User: The target is the transcriptional antiterminator Rof from Cyclonatronum: MSESEAPYTPIACALYDELERLAIRREEVRIVFRDLGQEHSRTDVIADVFSRDKQEFIKLKSGMEIRLDRLVSAGGIRFAGDHC

The starting antibody Fv, with each chain numbered sequentially, is: VH: QVQLQQSDAELVKPGASVKISCKASGYNISEHIMHWAKQKPEQGLEWIGYIRPNNGNTKYNEKFKGKATLTADKSSSTAYMQLNSLTSEDSAVYFCKRTGDEHWGQGTTLTVSS VL: DIQMTQSPASLSVSVGETVTITCRASENINNDLAWYQQKQGKSPQLLVYAASKLADGVPSRFSGSGSGTQYSLKINSLQSEDFGSYYCQHLDRYPWTFGGGTRLEIK

Predicted structure:
Amino acid sequence: MSESEAPYTPIACALYDELERLAIRREEVRIVFRDLGQEHSRTDVIADVFSRDKQEFIKLKSGMEIRLDRLVSAGGIRFAGDHC
Amino acid sequence: QVQLQQSDAELVKPGASVKISCKASGYNISEHIMHWAKQKPEQGLEWIGYIRPNNGNTKYNEKFKGKATLTADKSSSTAYMQLNSLTSEDSAVYFCKRTGDEHWGQGTTLTVSS
Amino acid sequence: DIQMTQSPASLSVSVGETVTITCRASENINNDLAWYQQKQGKSPQLLVYAASKLADGVPSRFSGSGSGTQYSLKINSLQSEDFGSYYCQHLDRYPWTFGGGTRLEIK
């Protein structure tokens, strides 16, 4: 079963607040996320934090969307192991 | 284009409650957090709290716990703030605001007078 | 809660002058500071975010600066449309708090 097909697991509410703060700052931050069992790293701007179909995402300035339960870290804030 | 249309000005008596609405258009309200702020003349702005309409979760400034109750109705694309046990200190202009910066409602003036 | 102390409370100046408005935070806010302009009867409009970045469409005569606990908004060559109220806001953590505001009058 690939990770892209896994059901969405919401992140901790306090971490959502931190992502909103990063989106407000609009600065380039290091974003680490998992996809298909691999860890990826990008330096980009979080342009938006949004919800669609009971899933939550960040949208990067580059246009990439990352589902929040795939995040490992953003701007030095770690996301692994925390659930809401 | 994103627009937030707030309900009309209210004149109410002390002790009453009021419910201020903020109707979102140009996006699905469940997509973003909605913040609320209070502005009194000469005293500036105060952050009241937010609601996440997709799941109903809220966060409040401690100063407004028990005074304000934030709700949202996804089907009508409308966020609400109820203010309870009104006093003259609650007389202010109230704003809704999406996600931190550019999308403010036009404000709703509340006057609490006996 | 972080206290935001904004000064001056009011200022009367002529078109063409340069003004500086300051905000001091009671704790380090890590450049998580916004400046807003508010015209009478209108909602606030974002001028500056992240202490020094201009919002889209804001004239270059506006600039923000500062770090740590001390921040400033500078308006060069003041125009008649710049009168109104100005507020700083920190967004470092909840609760978000605002400065007390500065009323800028054109004289």
């Amino acid at each position: 079963m690939s990770e892209s097909e896994a059901p969405y697991t919401p992140i901790a509410c306090a971490l959502y607040d931190e992502l909103e703060r990063l989106a407000i700052r609009r600065e380039e931050v290091r974003i680490v996320f998992r996809d298909l069992g691999q860890e990826h790293s990008r330096t980009d701007v979080i342009a938006d934090v949004f919800s669609r179909d009971k899933q939550e995402f960040i949208k990067l300035k580059s246009g990439m969307e990352i589902r929040l339960d795939r995040l490992v870290s953003a701007g030095g804030i770690r996301f692994a192991g925390d659930h809401c | 284009q994103v627009q937030l249309q707030q309900s009309d000005a209210e004149l109410v008596k002390p002790g009453a409650s009021v419910k201020i609405s903020c109707k979102a258009s140009g996006y699905n309200i469940s997509e973003h957090i909605m913040h609320w702020a209070k502005q009194k003349p000469e005293q500036g702005l105060e952050w009241i709290g937010y609601i996440r309409p997709n799941n109903g979760n809220t966060k409040y400034n401690e100063k407004f716990k028990g005074k304000a109750t934030l709700t949202a109705d996804k089907s009508s694309s409308t966020a609400y703030m109820q203010l309870n046990s009104l006093t003259s200190e609650d007389s202010a202009v109230y704003f809704c605001k999406r996600t931190g910066d550019e999308h403010w409602g036009q404000g709703t003036t509340l006057t609490v007078s006996s | 809660d972080i206290q935001m102390t904004q000064s001056p409370a009011s200022l009367s100046v002529s078109v063409g002058e340069t003004v500086t408005i300051t905000c001091r935070a009671s704790e380090n806010i890590n450049n998580d500071l916004a400046w807003y302009q508010q015209k009478q009867g209108k909602s606030p409009q974002l001028l500056v975010y992240a202490a020094s970045k201009l919002a889209d469409g804001v004239p270059s005569r506006f600039s923000g600066s500062g770090s740590g606990t001390q921040y400033s908004l500078k308006i060069n060559s003041l125009q008649s449309e710049d009168f109104g109220s100005y507020y700083c806001q920190h967004l470092d953590r909840y609760p978000w708090t605002f400065g007390g505001g500065t009323r800028l009058e054109i004289k």

Expert: Every structure and every statement about binding here comes from a prediction, not a measurement.

User: What happens in the first round, with VH R52T and VL Y49D?

Expert: The pair gives a much poorer predicted binder. In the starting design, VH R52 rests against target Y16, and VL Y49 lies against target R25 and R26. The variant has no reliable modelled pose. Shortening both side chains may remove useful contact surface, but their effects cannot be separated.

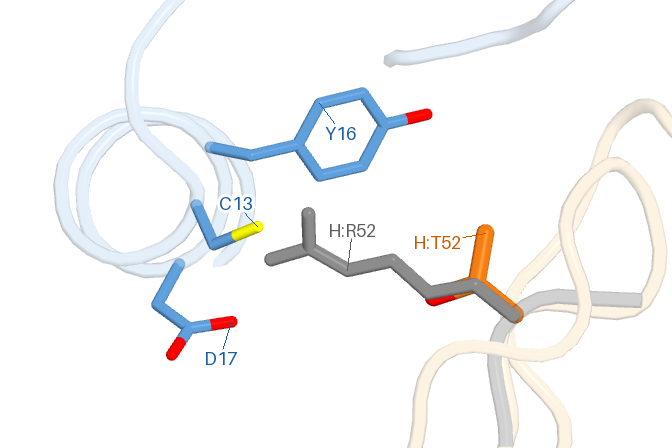
VH R52T, overlaid on the earlier pose near target C13, Y16 and D17, with the old side chain gray, the new one orange and target residues blue. Here and below, any dashes link polar atoms that lie close in one sampled model; the text goes by what most predictions agree on, which may be fewer bonds.

User: What about VH E31D?

Expert: The modelled interaction gets much weaker. VH E31 in CDR-H1 makes a backbone-to-backbone hydrogen bond with target S51, whereas the variant cannot be placed with confidence. Aspartate keeps both the charge and the backbone groups, so the contacts do not explain the loss.

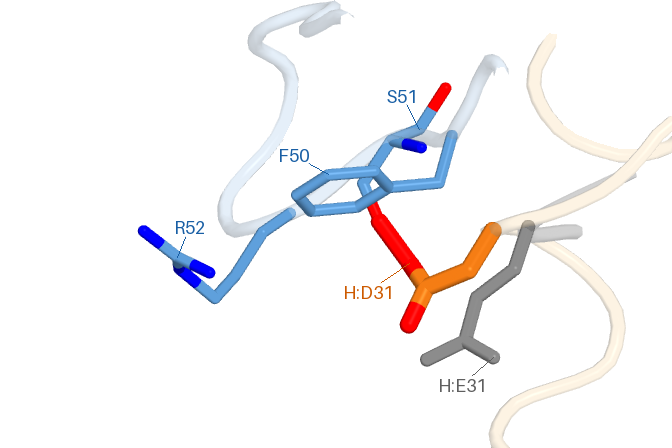
VH E31D beside target F50, S51 and R52.

User: And VL N30G?

Expert: It is predicted to be neutral, and the starting design remains the current lead. VL N30 in CDR-L1 has a hydrogen bond involving backbone with target R25. Glycine only grazes that residue, while VL A50 now settles against it, perhaps making up the difference.

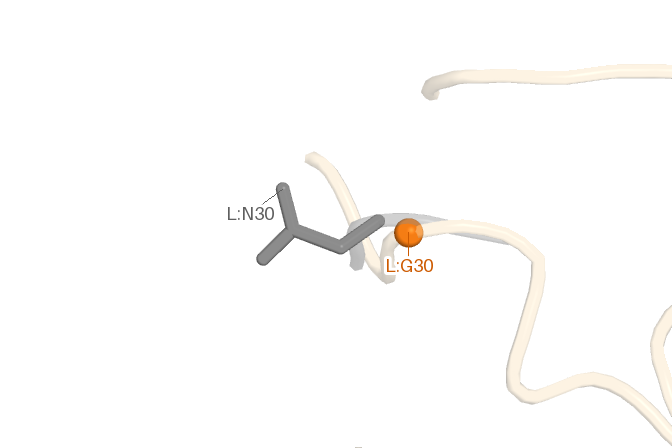
VL N30G, with no target residue near enough to be drawn.

User: How do VH G100D and VL A50N fare together?

Expert: That variant is less likely to bind, by the model. VH G100 in CDR-H3 has no consistent target contact, VL A50 only brushes target R25, and the new pose is uncertain. Either site might need a small residue, though this pair cannot show which.

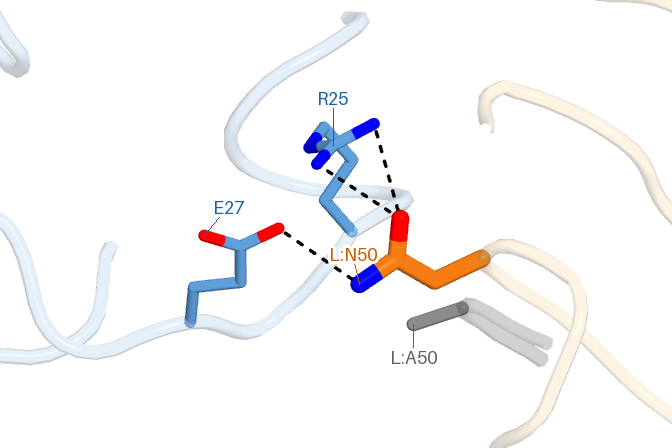
VL A50N near target R25 and E27.

User: What does VH E31L do?

Expert: It is expected to be a far weaker binder. No dependable pose emerges, so the backbone bond to target S51 cannot be assessed. An acidic and a hydrophobic replacement both fare badly here, which suggests that charge alone is not the explanation.

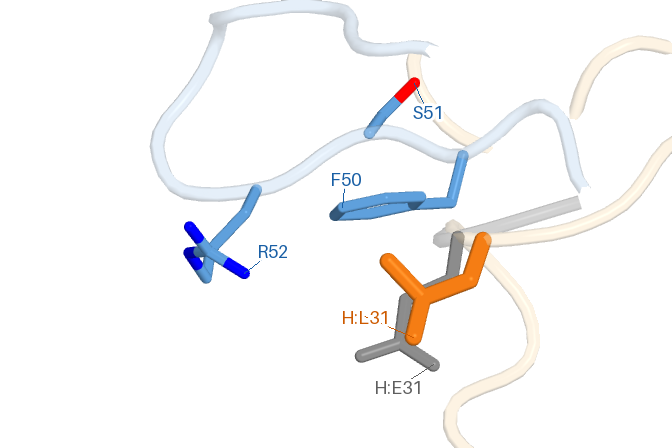
VH E31L, overlaid on the earlier pose near target F50, S51 and R52.

User: Next door, what about VH H32M?

Expert: This swap is predicted to be strongly deleterious. VH H32 hydrogen-bonds to target D48 and sits against both D48 and F50. With methionine, the model finds no convincing arrangement. A flexible, nonpolar chain probably cannot replace a ring that offers both a flat surface and a hydrogen-bonding nitrogen.

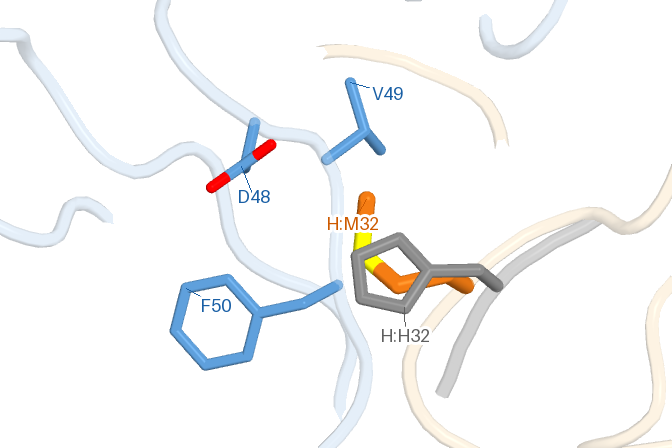
VH H32M beside target D48, V49 and F50.

User: What comes of VH T99R?

Expert: It is a much better predicted binder and becomes the current lead. VH T99 in CDR-H3 makes only glancing contact with target E20, whereas arginine forms a salt bridge with target D48. Its length and positive charge appear to let a little-used position reach an acid that VH H32 already engages.

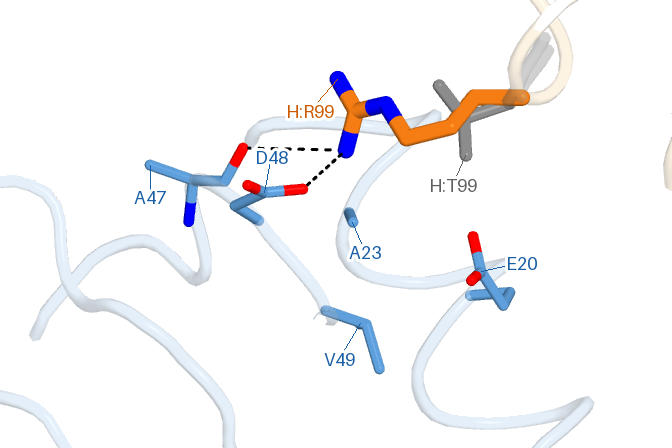
VH T99R among target E20, A23, A47, D48 and V49.

User: On that background, what about VL Y49D with VL Y94S?

Expert: The variant is far less likely to bind, by the model. In the current lead, VL Y49 leans on target R26 and VL Y94 on target D17. Replacing both rings with short polar groups leaves the pose unresolved. Lost contact area is a plausible cause, though neither swap is tested alone.

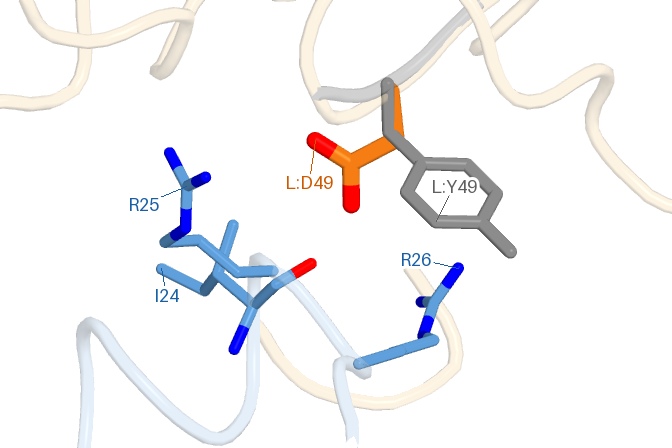
VL Y49D, overlaid on the earlier pose near target I24, R25 and R26.

User: And VL Y49N with VL D92N?

Expert: The modelled interaction gets weaker. VL N49 touches target I24 and hydrogen-bonds to its backbone, replacing the tyrosine's contact with target R26. VL K53 loses its hydrogen bond to the backbone of target R25 and meets target E27. VL position 92 only skims target R21 either way. The new contacts seem not to repay the old ones, although the cost cannot be assigned to one swap.

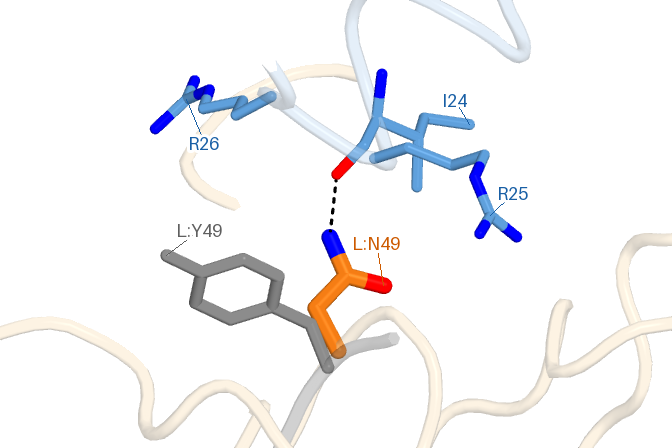
VL Y49N beside target I24, R25 and R26.

User: How does VH I33F turn out?

Expert: It makes a much poorer predicted binder. VH I33 has only light contact with target Y16 and E20 in the current lead, and phenylalanine yields no trustworthy pose. The ring may be too bulky, since light contact need not mean spare room.

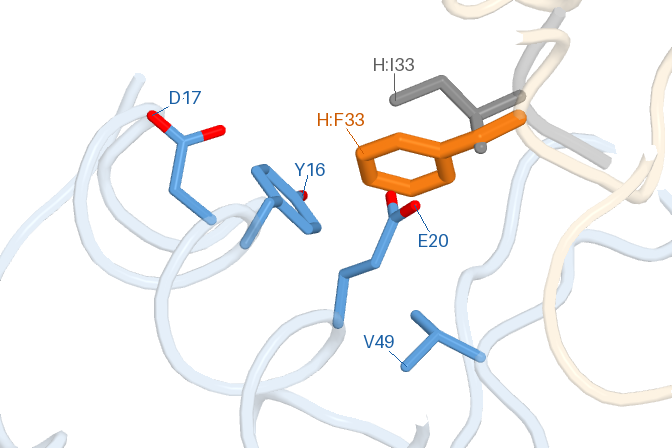
VH I33F among target Y16, D17, E20 and V49.

User: What about VH Y50D plus VL L91R?

Expert: Together they are predicted to be highly deleterious. VH Y50 lies against target D17 and hydrogen-bonds to it, while VL L91 contacts target I24. The variant's placement is uncertain. One swap would put an acid beside an acid and the other a charge against a hydrophobic side chain, so either could be responsible.

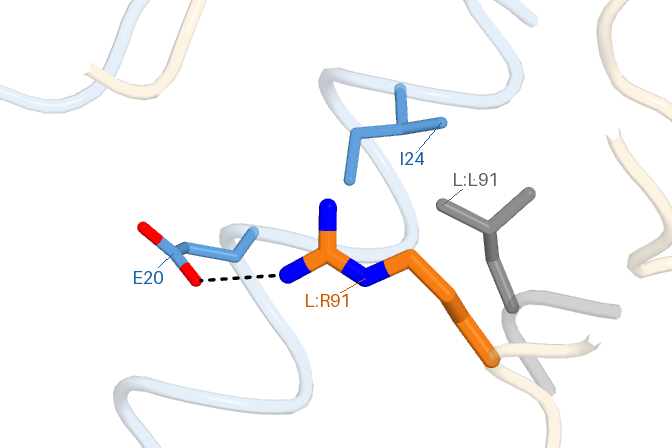
VL L91R near target E20 and I24.

User: And VH R99Y with VL L91Y?

Expert: This is expected to be a much weaker binder, and the model settles on no clear pose. Tyrosine cannot reproduce the salt bridge from VH R99 to target D48, and it may crowd the spot where VL L91 meets target I24. The earlier gain from arginine makes the lost bridge a likely contributor.

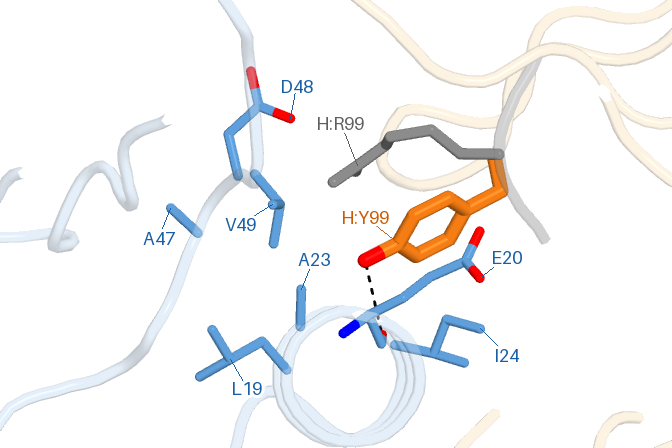
VH R99Y among target L19, E20, A23, I24, A47, D48 and V49.

User: What do VH E31T and VH D101L do?

Expert: The modelled interaction gets stronger, and both swaps join the current lead. VH T31 keeps the backbone hydrogen bond to target S51. VH position 101 trades a salt bridge with target R26 for leucine contact with target I24. Covering that hydrophobic residue may help, but neither swap can be credited alone. The contacts do not reveal why position 31 accommodates threonine here, unlike aspartate or leucine earlier.

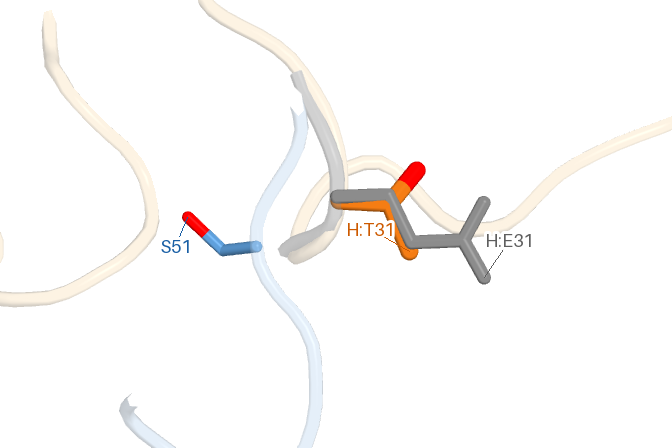
VH E31T beside target S51.

User: How about VH N54L with VL D92A?

Expert: The result is a better predicted binder, so both are carried into the current lead. VH N54 in CDR-H2 touches target K54 and E56, and leucine extends that contact to target P10 and Q55. VL position 92 still only grazes target R21, while neighbouring VL L91 gains contact with target I24. Leucine plausibly suits the proline ring and the carbon stretches of the polar side chains, though the alanine may contribute too.

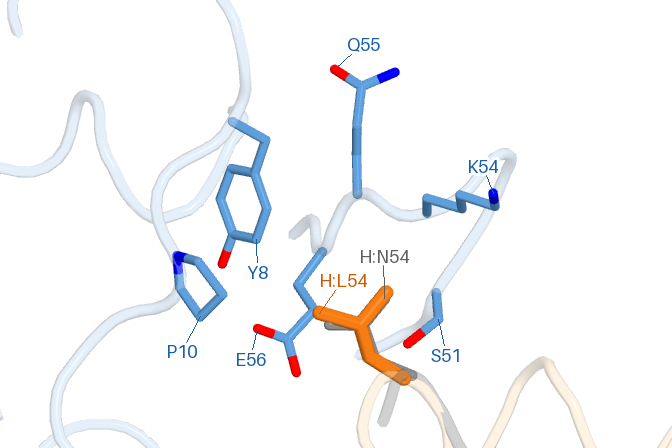
VH N54L among target Y8, P10, S51, K54, Q55 and E56.

User: What happens with VH H32N and VH R52D?

Expert: Binding becomes far less likely, by the model. In the current lead, VH H32 engages target D48 and F50. VH R52 hydrogen-bonds to the backbone of target I11, rests on target Y16 and forms a salt bridge with target E56. The variant has no credible pose. Asparagine lacks the ring, and aspartate would face E56 with a like charge, so both may hurt.

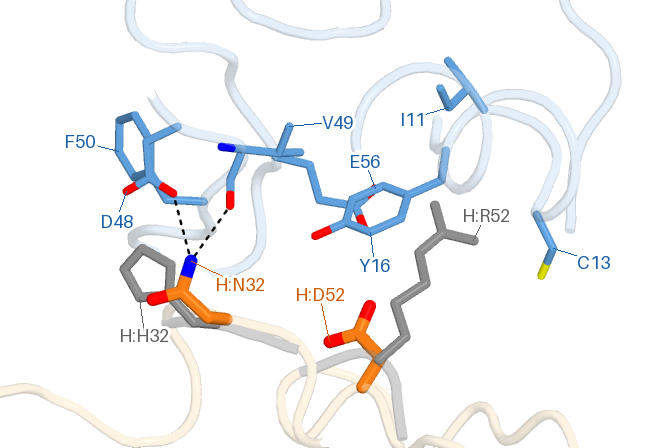
VH R52D and VH H32N with target I11, C13, Y16, D48, V49, F50 and E56.

User: And VH Y50P?

Expert: It is predicted to be deleterious, and the current lead stays. Proline makes no lasting target contact, giving up the tyrosine's hydrogen bond and close fit with target D17. Target E20 gains a contact from VH I33 and hydrogen bonds from VH H35 and VL Y94, apparently without compensating. Proline could also strain the antibody's backbone.

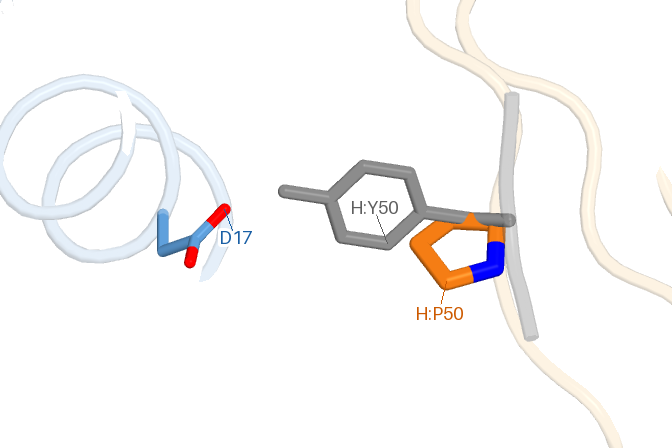
VH Y50P near target D17.

User: Which design comes out best overall?

Expert: The one carrying VH E31T, N54L, T99R and D101L with VL D92A. It is a much better predicted binder than the start, and its interface is modelled with confidence.

Its sequences are: VH: QVQLQQSDAELVKPGASVKISCKASGYNISTHIMHWAKQKPEQGLEWIGYIRPLNGNTKYNEKFKGKATLTADKSSSTAYMQLNSLTSEDSAVYFCKRRGLEHWGQGTTLTVSS VL: DIQMTQSPASLSVSVGETVTITCRASENINNDLAWYQQKQGKSPQLLVYAASKLADGVPSRFSGSGSGTQYSLKINSLQSEDFGSYYCQHLARYPWTFGGGTRLEIK

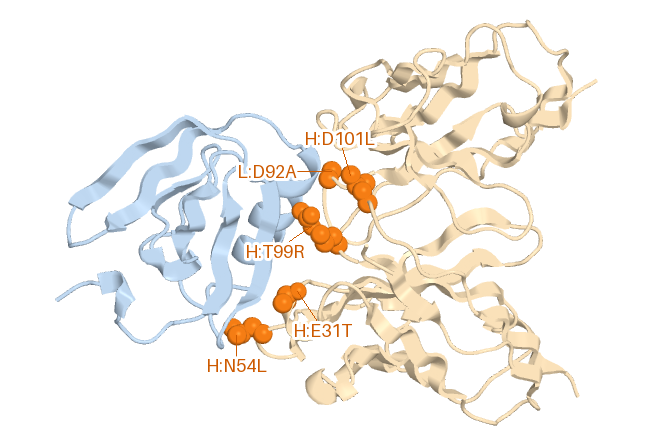
The whole final complex, with the target pale blue, the binder pale orange and side chains that differ from the start as orange spheres.

User: So what does this target want from a binder?

Expert: The predictions favor positive charges and hydrogen-bond donors facing its acids. The clearest gain is arginine at VH 99, which joins VH H32 at target D48. VH R52 pairs with target E56, while VH Y50, VH K59 and VL Y94 gather around target D17.

Nonpolar surface is favored at target I24, covered by VH L101, VL L91 and VL W96, and around target P10, reached by VH L54. Both new leucines arrive in paired swaps, so their individual value is less certain. The target's arginines meet acids and a ring: VL D32 pairs with R21 and R25, VH E102 pairs with R26, and VL Y49 lies across R25 and R26. VH T31 holds target S51 through its backbone.

The predictions argue against aspartate or leucine at VH 31, phenylalanine at VH 33, and replacing VH H32 or Y50. On the evidence of paired swaps only, they also discourage shortening VH R52, VL Y49 or VL Y94, enlarging VL L91, VL A50 or VH G100, and giving up VH R99.